# Binding a Nanobody to a YgiT-Type Zinc Finger

How does a binder cover greasy side chains while satisfying the charges and backbone groups beside them? That is the problem posed by this YgiT-type zinc finger domain-containing protein from Cyanophyceae, where a loop, strands and a helix bring all three kinds of chemistry together.

Target sequence: MLPISQCIICSGNLKEQKLTEIVRGAGNTATLTVEALVCQKCGERYYHADVVRKLEEIKAKLERQDTDDFVLVGQSFSVN

Starting nanobody (VHH): QVQLQESGGGLVQAGGSLRLSCAASGNTSNIYFMGWYRQAPGKERELVAGIFSGGSTKYADSVKGRFTISRDNAKNTVYLQMNSLKPEDTAVYYCAVASLSRSLGGRNTIYWGQGTQVTVSS

The two are predicted to dock like this:
């Protein structure tokens, strides 16, 4: 992640943080830890292009149900 | 994804001018900010100038009145006109583009150019 110190939107201070992100596709979800810059004032999150590419790949895997290399961690239920 | 092609750097005498260009290609429909940052050796990368999709601009105090940012929307290209250059403007200048990822619910992505050297001799 290239170092910038000010939020593009609000000029607040940015801090590099590890975040748990959720990606959804075809009724399933996957989670992973990524690095992002997080504005300490407004909370905006800025991702490097390689992180976004990884998240998009995971979403595509979920959409085509290619999850053999993912670890099952729980269940979700629909409520009528 | 967005690819950036920078041009226009080089060596110039103090008081001179340079014009930097940065063309964005690829998935450009959700770009909301294009701008220039610079980094001198041993220093943090700092905003020089930026332009938002609505037309508003930002400038570092140290370049106001000397630098002008502009954008050609049809070409997705941002320009930085640098006049009255000073030795302290010497740095690597990076094009930066911020875009919202539609496929990922509007996640905010920063793309960076490779950088172009600007050297201002006294």
């Amino acid at each position: 992640m290239l170092p910038i110190s000010q939020c593009i939107i609000c000029s607040g201070n940015l801090k590099e943080q590890k975040l748990t992100e959720i990606v959804r596709g075809a009724g399933n979800t996957a989670t992973l830890t990524v690095e992002a810059l997080v504005c300490q004032k407004c909370g905006e999150r800025y991702y490097h292009a390689d992180v976004v590419r990884k998240l998009e790949e995971i979403k595509a895997k979920l959409e085509r149900q290619d999850t053999d290399d993912f670890v099952l961690v729980g269940q979700s239920f629909s409520v009528n | 994804q967005v690819q950036l092609q920078e041009s226009g750097g080089g060596l110039v005498q103090a008081g001179g001018s340079l014009r930097l260009s940065c063309a964005a290609s690829g998935n450009t429909s959700n770009i909301y900010f294009m701008g220039w940052y610079r980094q001198a050796p041993g220093k943090e990368r700092e905003l020089v100038a930026g332009i938002f999709s609505g037309g508003s601009t930002k400038y570092a105090d140290s370049v106001k009145g000397r630098f002008t940012i502009s954008r050609d929307n049809a070409k997705n290209t941002v320009y930085l006109q640098m006049n009255s250059l000073k030795p302290e403007d010497t740095a690597v200048y990076y094009c930066a583009v911020a875009s919202l990822s539609r496929s990922l619910g509007g996640r905010n992505t920063i793309y960076w150019g490779q950088g172009t050297q600007v050297t201002v001799s006294s």

All structures and binding outcomes here are computed predictions, not measurements. Numbering is sequential along each chain and follows no antibody scheme.

At the start, the binder's third complementarity-determining region, CDR3, pairs its backbone with target Y47 and reaches the helix at V52, L55 and E56. Binder aromatics cover target loop residues I4 and I8. Each round makes substitutions in the running best binder and is compared with it.

## CDR3 along the helix and strand

Round 1 makes Y32→M in CDR1 and S101→E in CDR3. The complex is likely looser than with the starting design, which stays the running best. M32 settles against target I9 and E101 against V52. However, E101 also brings a negative charge near target E56, and binder S103 loses its hydrogen bond to that glutamate. Repulsion is a plausible cause, though neither substitution is tested alone.

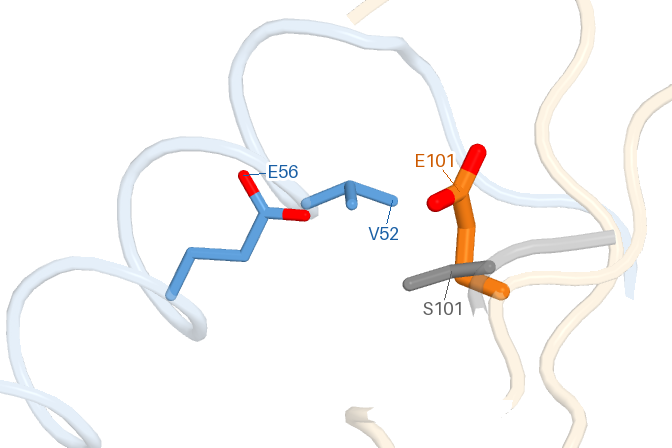
S101→E beside target V52 and E56, with the old side chain gray, the new one orange and target residues blue. In every panel, a dashed line is a polar contact in that particular model; some don't hold up in repeat predictions, and the text doesn't count them.

For the S103→Y and L104→I variant of round 2, predicted binding strength stays about the same, and neither substitution is kept. Y103 trades the hydrogen bond with target E56 for one to the A60 backbone and lies against E56 and K59. I104 retains leucine's helix contacts and adds target K59. Extra contacts need not bring a gain.

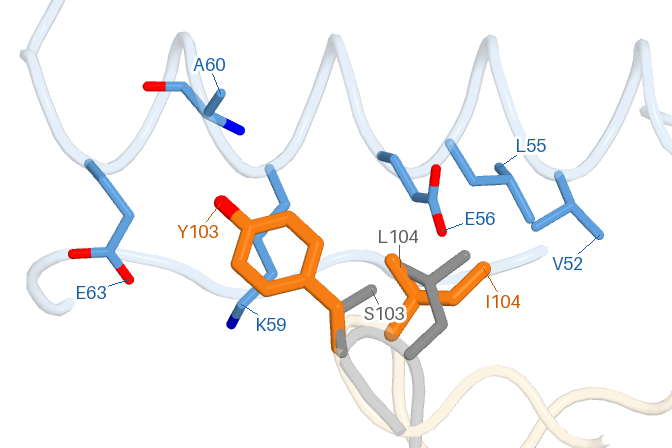
S103→Y and L104→I with target V52, L55, E56, K59, A60 and E63.

In round 3, the model says S103→R with I110→L strengthens the interface, and both are carried forward. R103 gives up serine's bond to target E56, runs along K59 and forms a salt bridge with E63. L110 keeps the contact with target Y46 and the backbone bond to Y47 but leaves I8, while binder framework residues Y37 and R45 gain contacts with the target loop. A long, positive side chain seems suited to this helix's glutamates, but the credit belongs to the pair.

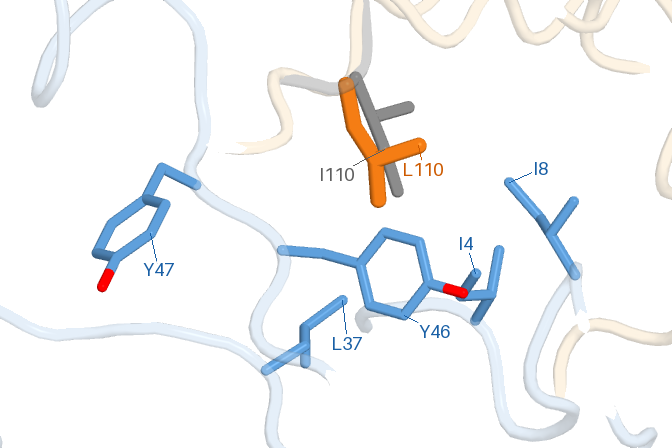
I110→L among target I4, I8, L37, Y46 and Y47.

## The strand edge and its neighbors

What round 4's F33→M and L110→A do is sharply reduce predicted binding, so both are dropped. In the running best, F33 covers target I8 and L110 covers Y46. The variant cannot be placed reliably, so its contacts are unknown. Losing hydrophobic bulk at both spots is a reasonable guess at the cause.

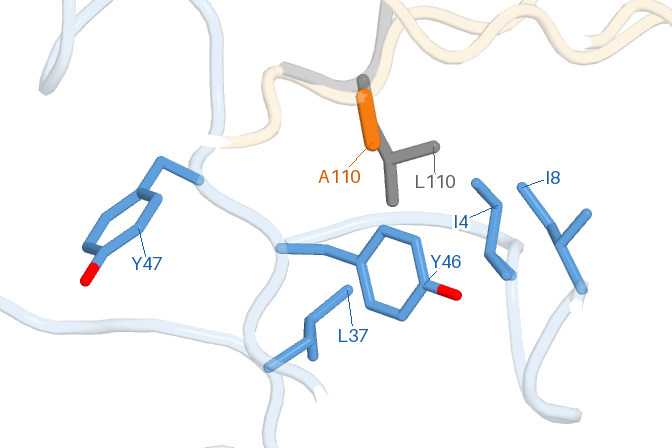
L110→A with target I4, I8, L37, Y46 and Y47.

Round 5 models L104→I with N108→L, and the pair appears to impair binding. The running best stands. I104 touches the same helix residues as leucine. L108 keeps the backbone bond to target Y47, but now presses a nonpolar side chain against target E44, where asparagine offers a hydrogen bond. That lost bond is a suspect, although binder R45 also loses a backbone bond to target S5.

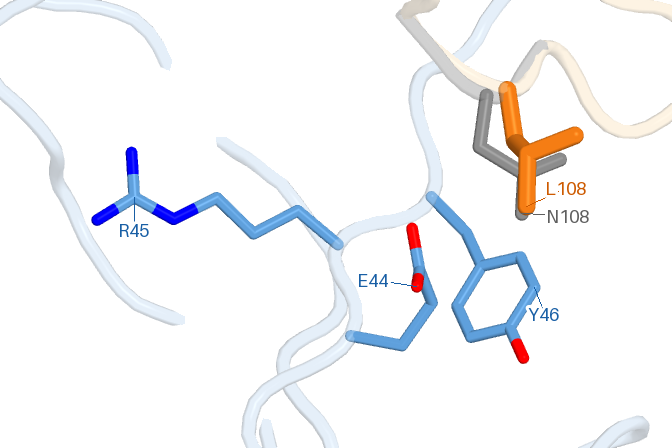
N108→L beside target E44, R45 and Y46.

With T109→D and Y111→F in round 6, the predicted interaction suffers badly, and neither is retained. T109 normally rests on target V52 and Y111 on A49, but no dependable structure emerges for the variant. Placing a carboxylate against valine could be costly, though the missing tyrosine hydroxyl may also matter.

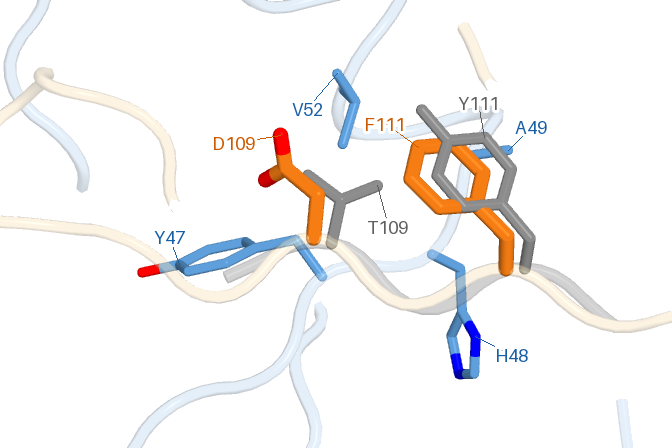
T109→D and Y111→F with target Y47, H48, A49 and V52.

Round 7 makes T109→V. The complex is likely tighter, and this variant becomes the running best. Both side chains touch target V52, so the contacts alone do not explain the gain. Valine has threonine's branched shape with a methyl in place of the hydroxyl, which presumably suits a nonpolar neighbor better.

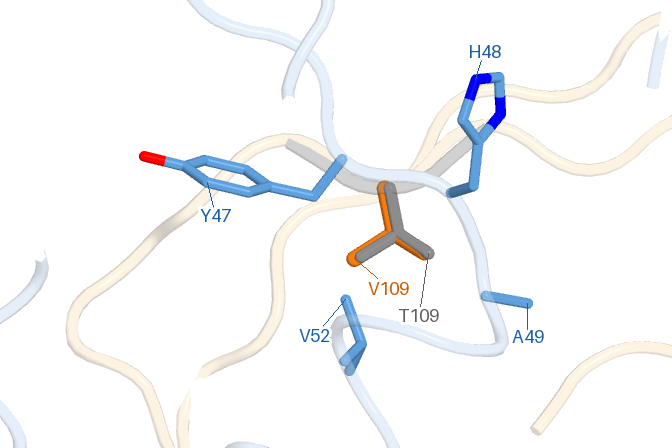
T109→V with target Y47, H48, A49 and V52.

For round 8's R107→F and V109→M variant, expected binding strength shrinks greatly, and the pair is discarded. F107 still lies against target Y47 and L55, but cannot make arginine's salt bridge to E21 or its hydrogen bond to the I22 backbone. M109 stays on target V52, while binder L104 slips off it. Lost polar bonds and crowding by the longer methionine could both contribute.

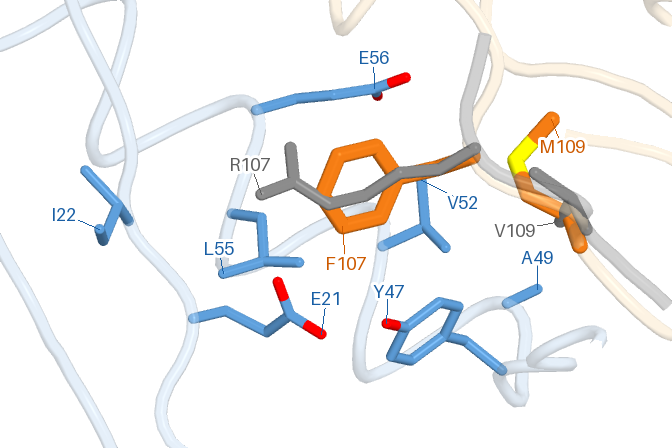
R107→F and V109→M with target E21, I22, Y47, V52 and L55.

## Around target I8 and Y46

In round 9, the model says F33→V weakens the interface, so phenylalanine stays. Valine still reaches target I8, and binder Y32 and Y37 gain loop contacts, but binder F52 loses its hold on I8. The smaller side chain seems to rearrange the cluster around this isoleucine for the worse.

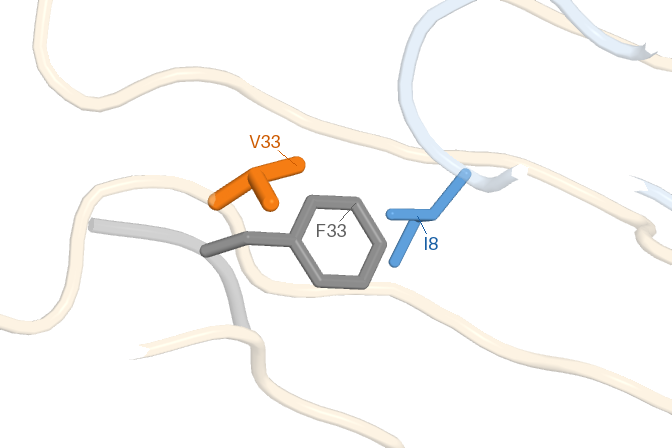
F33→V next to target I8.

What N108→K and Y111→D do in round 10 is leave predicted binding roughly as it was, and the running best is unchanged. K108 replaces the hydrogen bond to target E44 with a salt bridge and preserves the backbone pairing. D111 only grazes target A49, which tyrosine covers. A gain may offset a loss, or both changes may matter little.

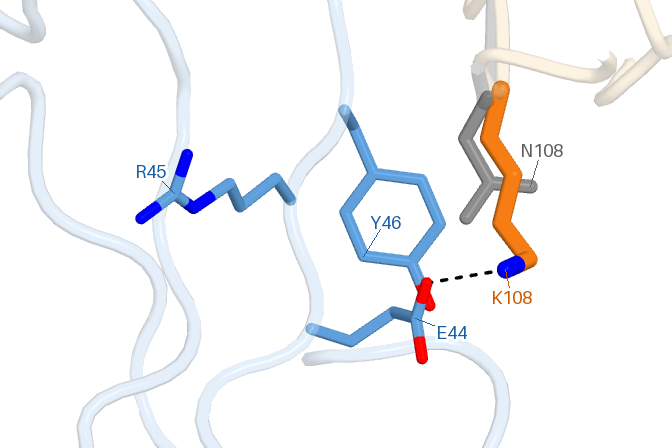
N108→K beside target E44, R45 and Y46.

Round 11 models F33→Y with L110→F, which appears to impair binding, and neither is adopted. Y33 still meets target I8, and F110 keeps leucine's contacts with Y46 and Y47. The losses lie in the binder framework, where Y37 and L47 give up bonds to target Q6 and R45 leaves target I4. The larger side chains may nudge the target loop away.

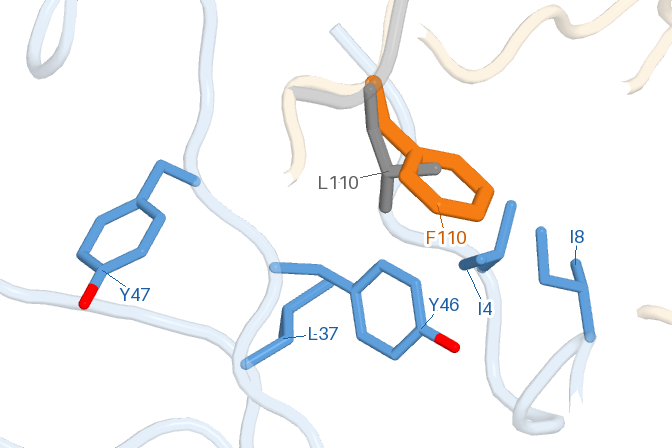
L110→F among target I4, I8, L37, Y46 and Y47.

With A98→F and G106→L in round 12, the computed interaction benefits, and both join the running best. Alanine hardly reaches target I8, whereas F98 spans I8 and Y46. Glycine has no stable contact, whereas L106 leans on target Y47. Binder R107 now forms a salt bridge with target E44, and binder L47 meets I8, although some other framework contacts go. Covering more hydrophobic surface probably helps, but each substitution's share is unknown.

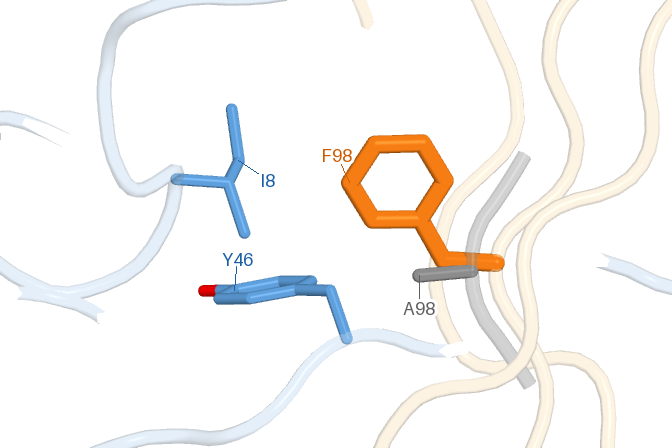
A98→F with target I8 and Y46.

## CDR3 from strand to helix

Round 13 makes N108→L alone. The complex is likely looser than with the running best, so asparagine remains. Leucine still pairs with the target strand and touches Y46, but its side chain cannot hydrogen-bond to target E44. Binder L110 also loses a backbone bond to target A49. Together with rounds 5 and 10, this suggests that the glutamate wants a polar partner here.

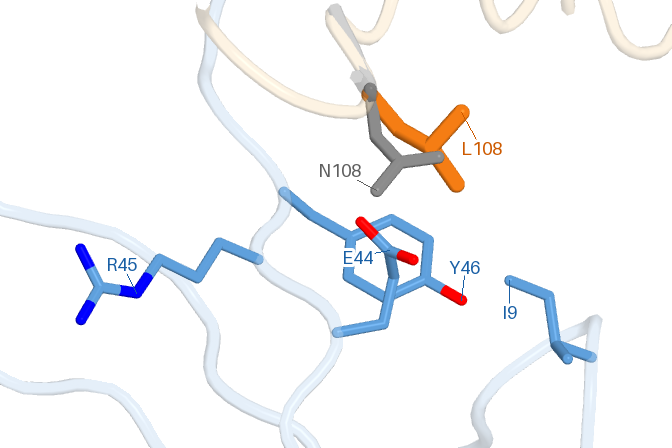
N108→L with target I9, E44, R45 and Y46.

For the L104→Y and V109→F variant of round 14, modeled binding strength falls steeply, and both are set aside. Y104 holds target L55 and E56 but loses K59, while F109 touches Y47 as well as V52. Binder L106 leaves target Y47, and the salt bridges from R103 to target E63 and from R107 to target E44 disappear. The rings may be too bulky for CDR3 to sit as before.

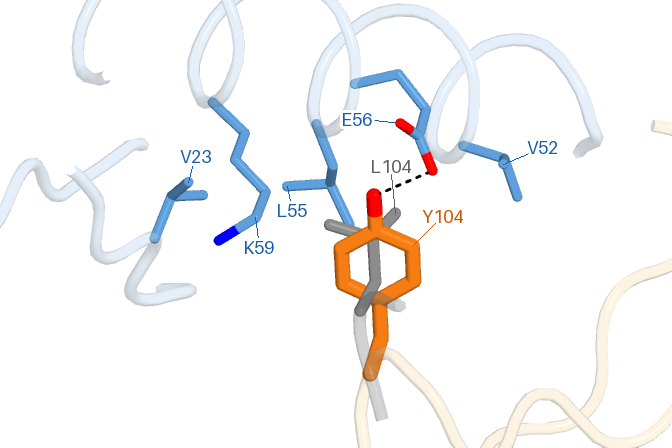
L104→Y with target V23, V52, L55, E56 and K59.

In round 15, the model says F98→S with R107→H weakens the interface, so the running best holds. Serine abandons target Y46 and only brushes I8. Histidine, shorter than arginine and mostly neutral, loses the salt bridge to target E44 and finds no lasting partner. Either loss could account for the decline.

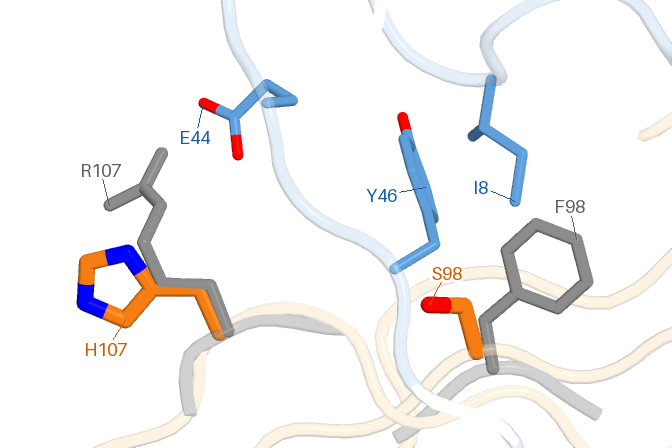
F98→S and R107→H with target I8, E44 and Y46.

What L104→R and L106→F do in round 16 is greatly reduce predicted binding, and neither is kept. Position 104 leaves target L55, E56 and K59, and its new positive charge ends up near target R24. Position 106 moves from target Y47 to E44. Binder R103 loses its bridge to target E63, and R107 switches from target E44 to E21. CDR3 appears to lose its seat on the helix.

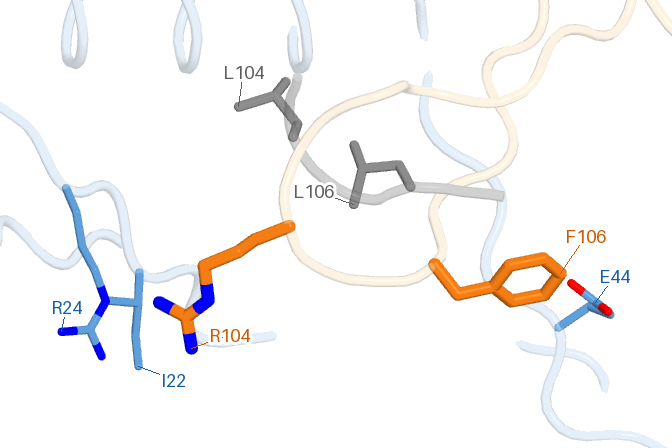
L104→R and L106→F with target I22, R24 and E44, the old binder overlaid on the new pose.

## The whole interface

The overall best design carries A98→F, S103→R, G106→L, T109→V and I110→L. It is predicted to bind far better than the start, and its interface is modeled with confidence.

Final sequence: QVQLQESGGGLVQAGGSLRLSCAASGNTSNIYFMGWYRQAPGKERELVAGIFSGGSTKYADSVKGRFTISRDNAKNTVYLQMNSLKPEDTAVYYCAVFSLSRRLGLRNVLYWGQGTQVTVSS

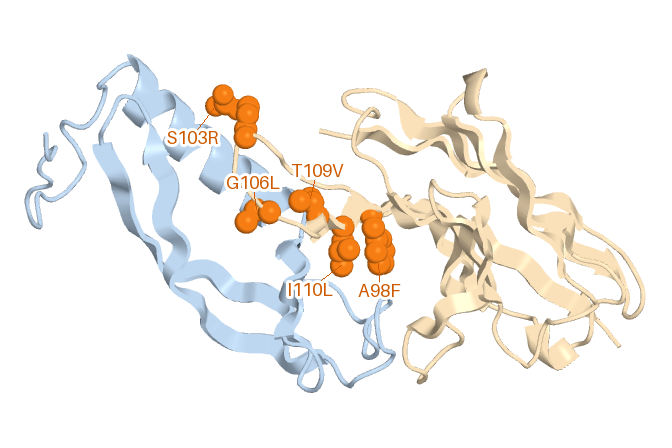
The final complex, with the target pale blue, the binder pale orange and side chains that differ from the start as orange spheres.

The predictions favor a CDR3 whose backbone pairs with target Y47 through positions 108 and 110, surrounded by fitted hydrophobic side chains. Binder F33, L47, F52 and F98 enclose target I8, while Y37 and W112 cover I4. F98 and L110 cover target Y46, L106 meets Y47, and L104 sits on the helix. Around these, the favored design answers the target's glutamates, with binder R103 facing E56 and E63, and R107 and N108 facing E44.

Single substitutions give the clearest preferences: phenylalanine over valine at 33, hydrogen-bonding asparagine over leucine at 108, and nonpolar valine over threonine at 109. Paired substitutions argue more tentatively against acids at 101 or 109, bulky residues at 109, tyrosine or arginine at 104, a much smaller or larger side chain at 110, and giving up the ring at 98 or the arginine at 107.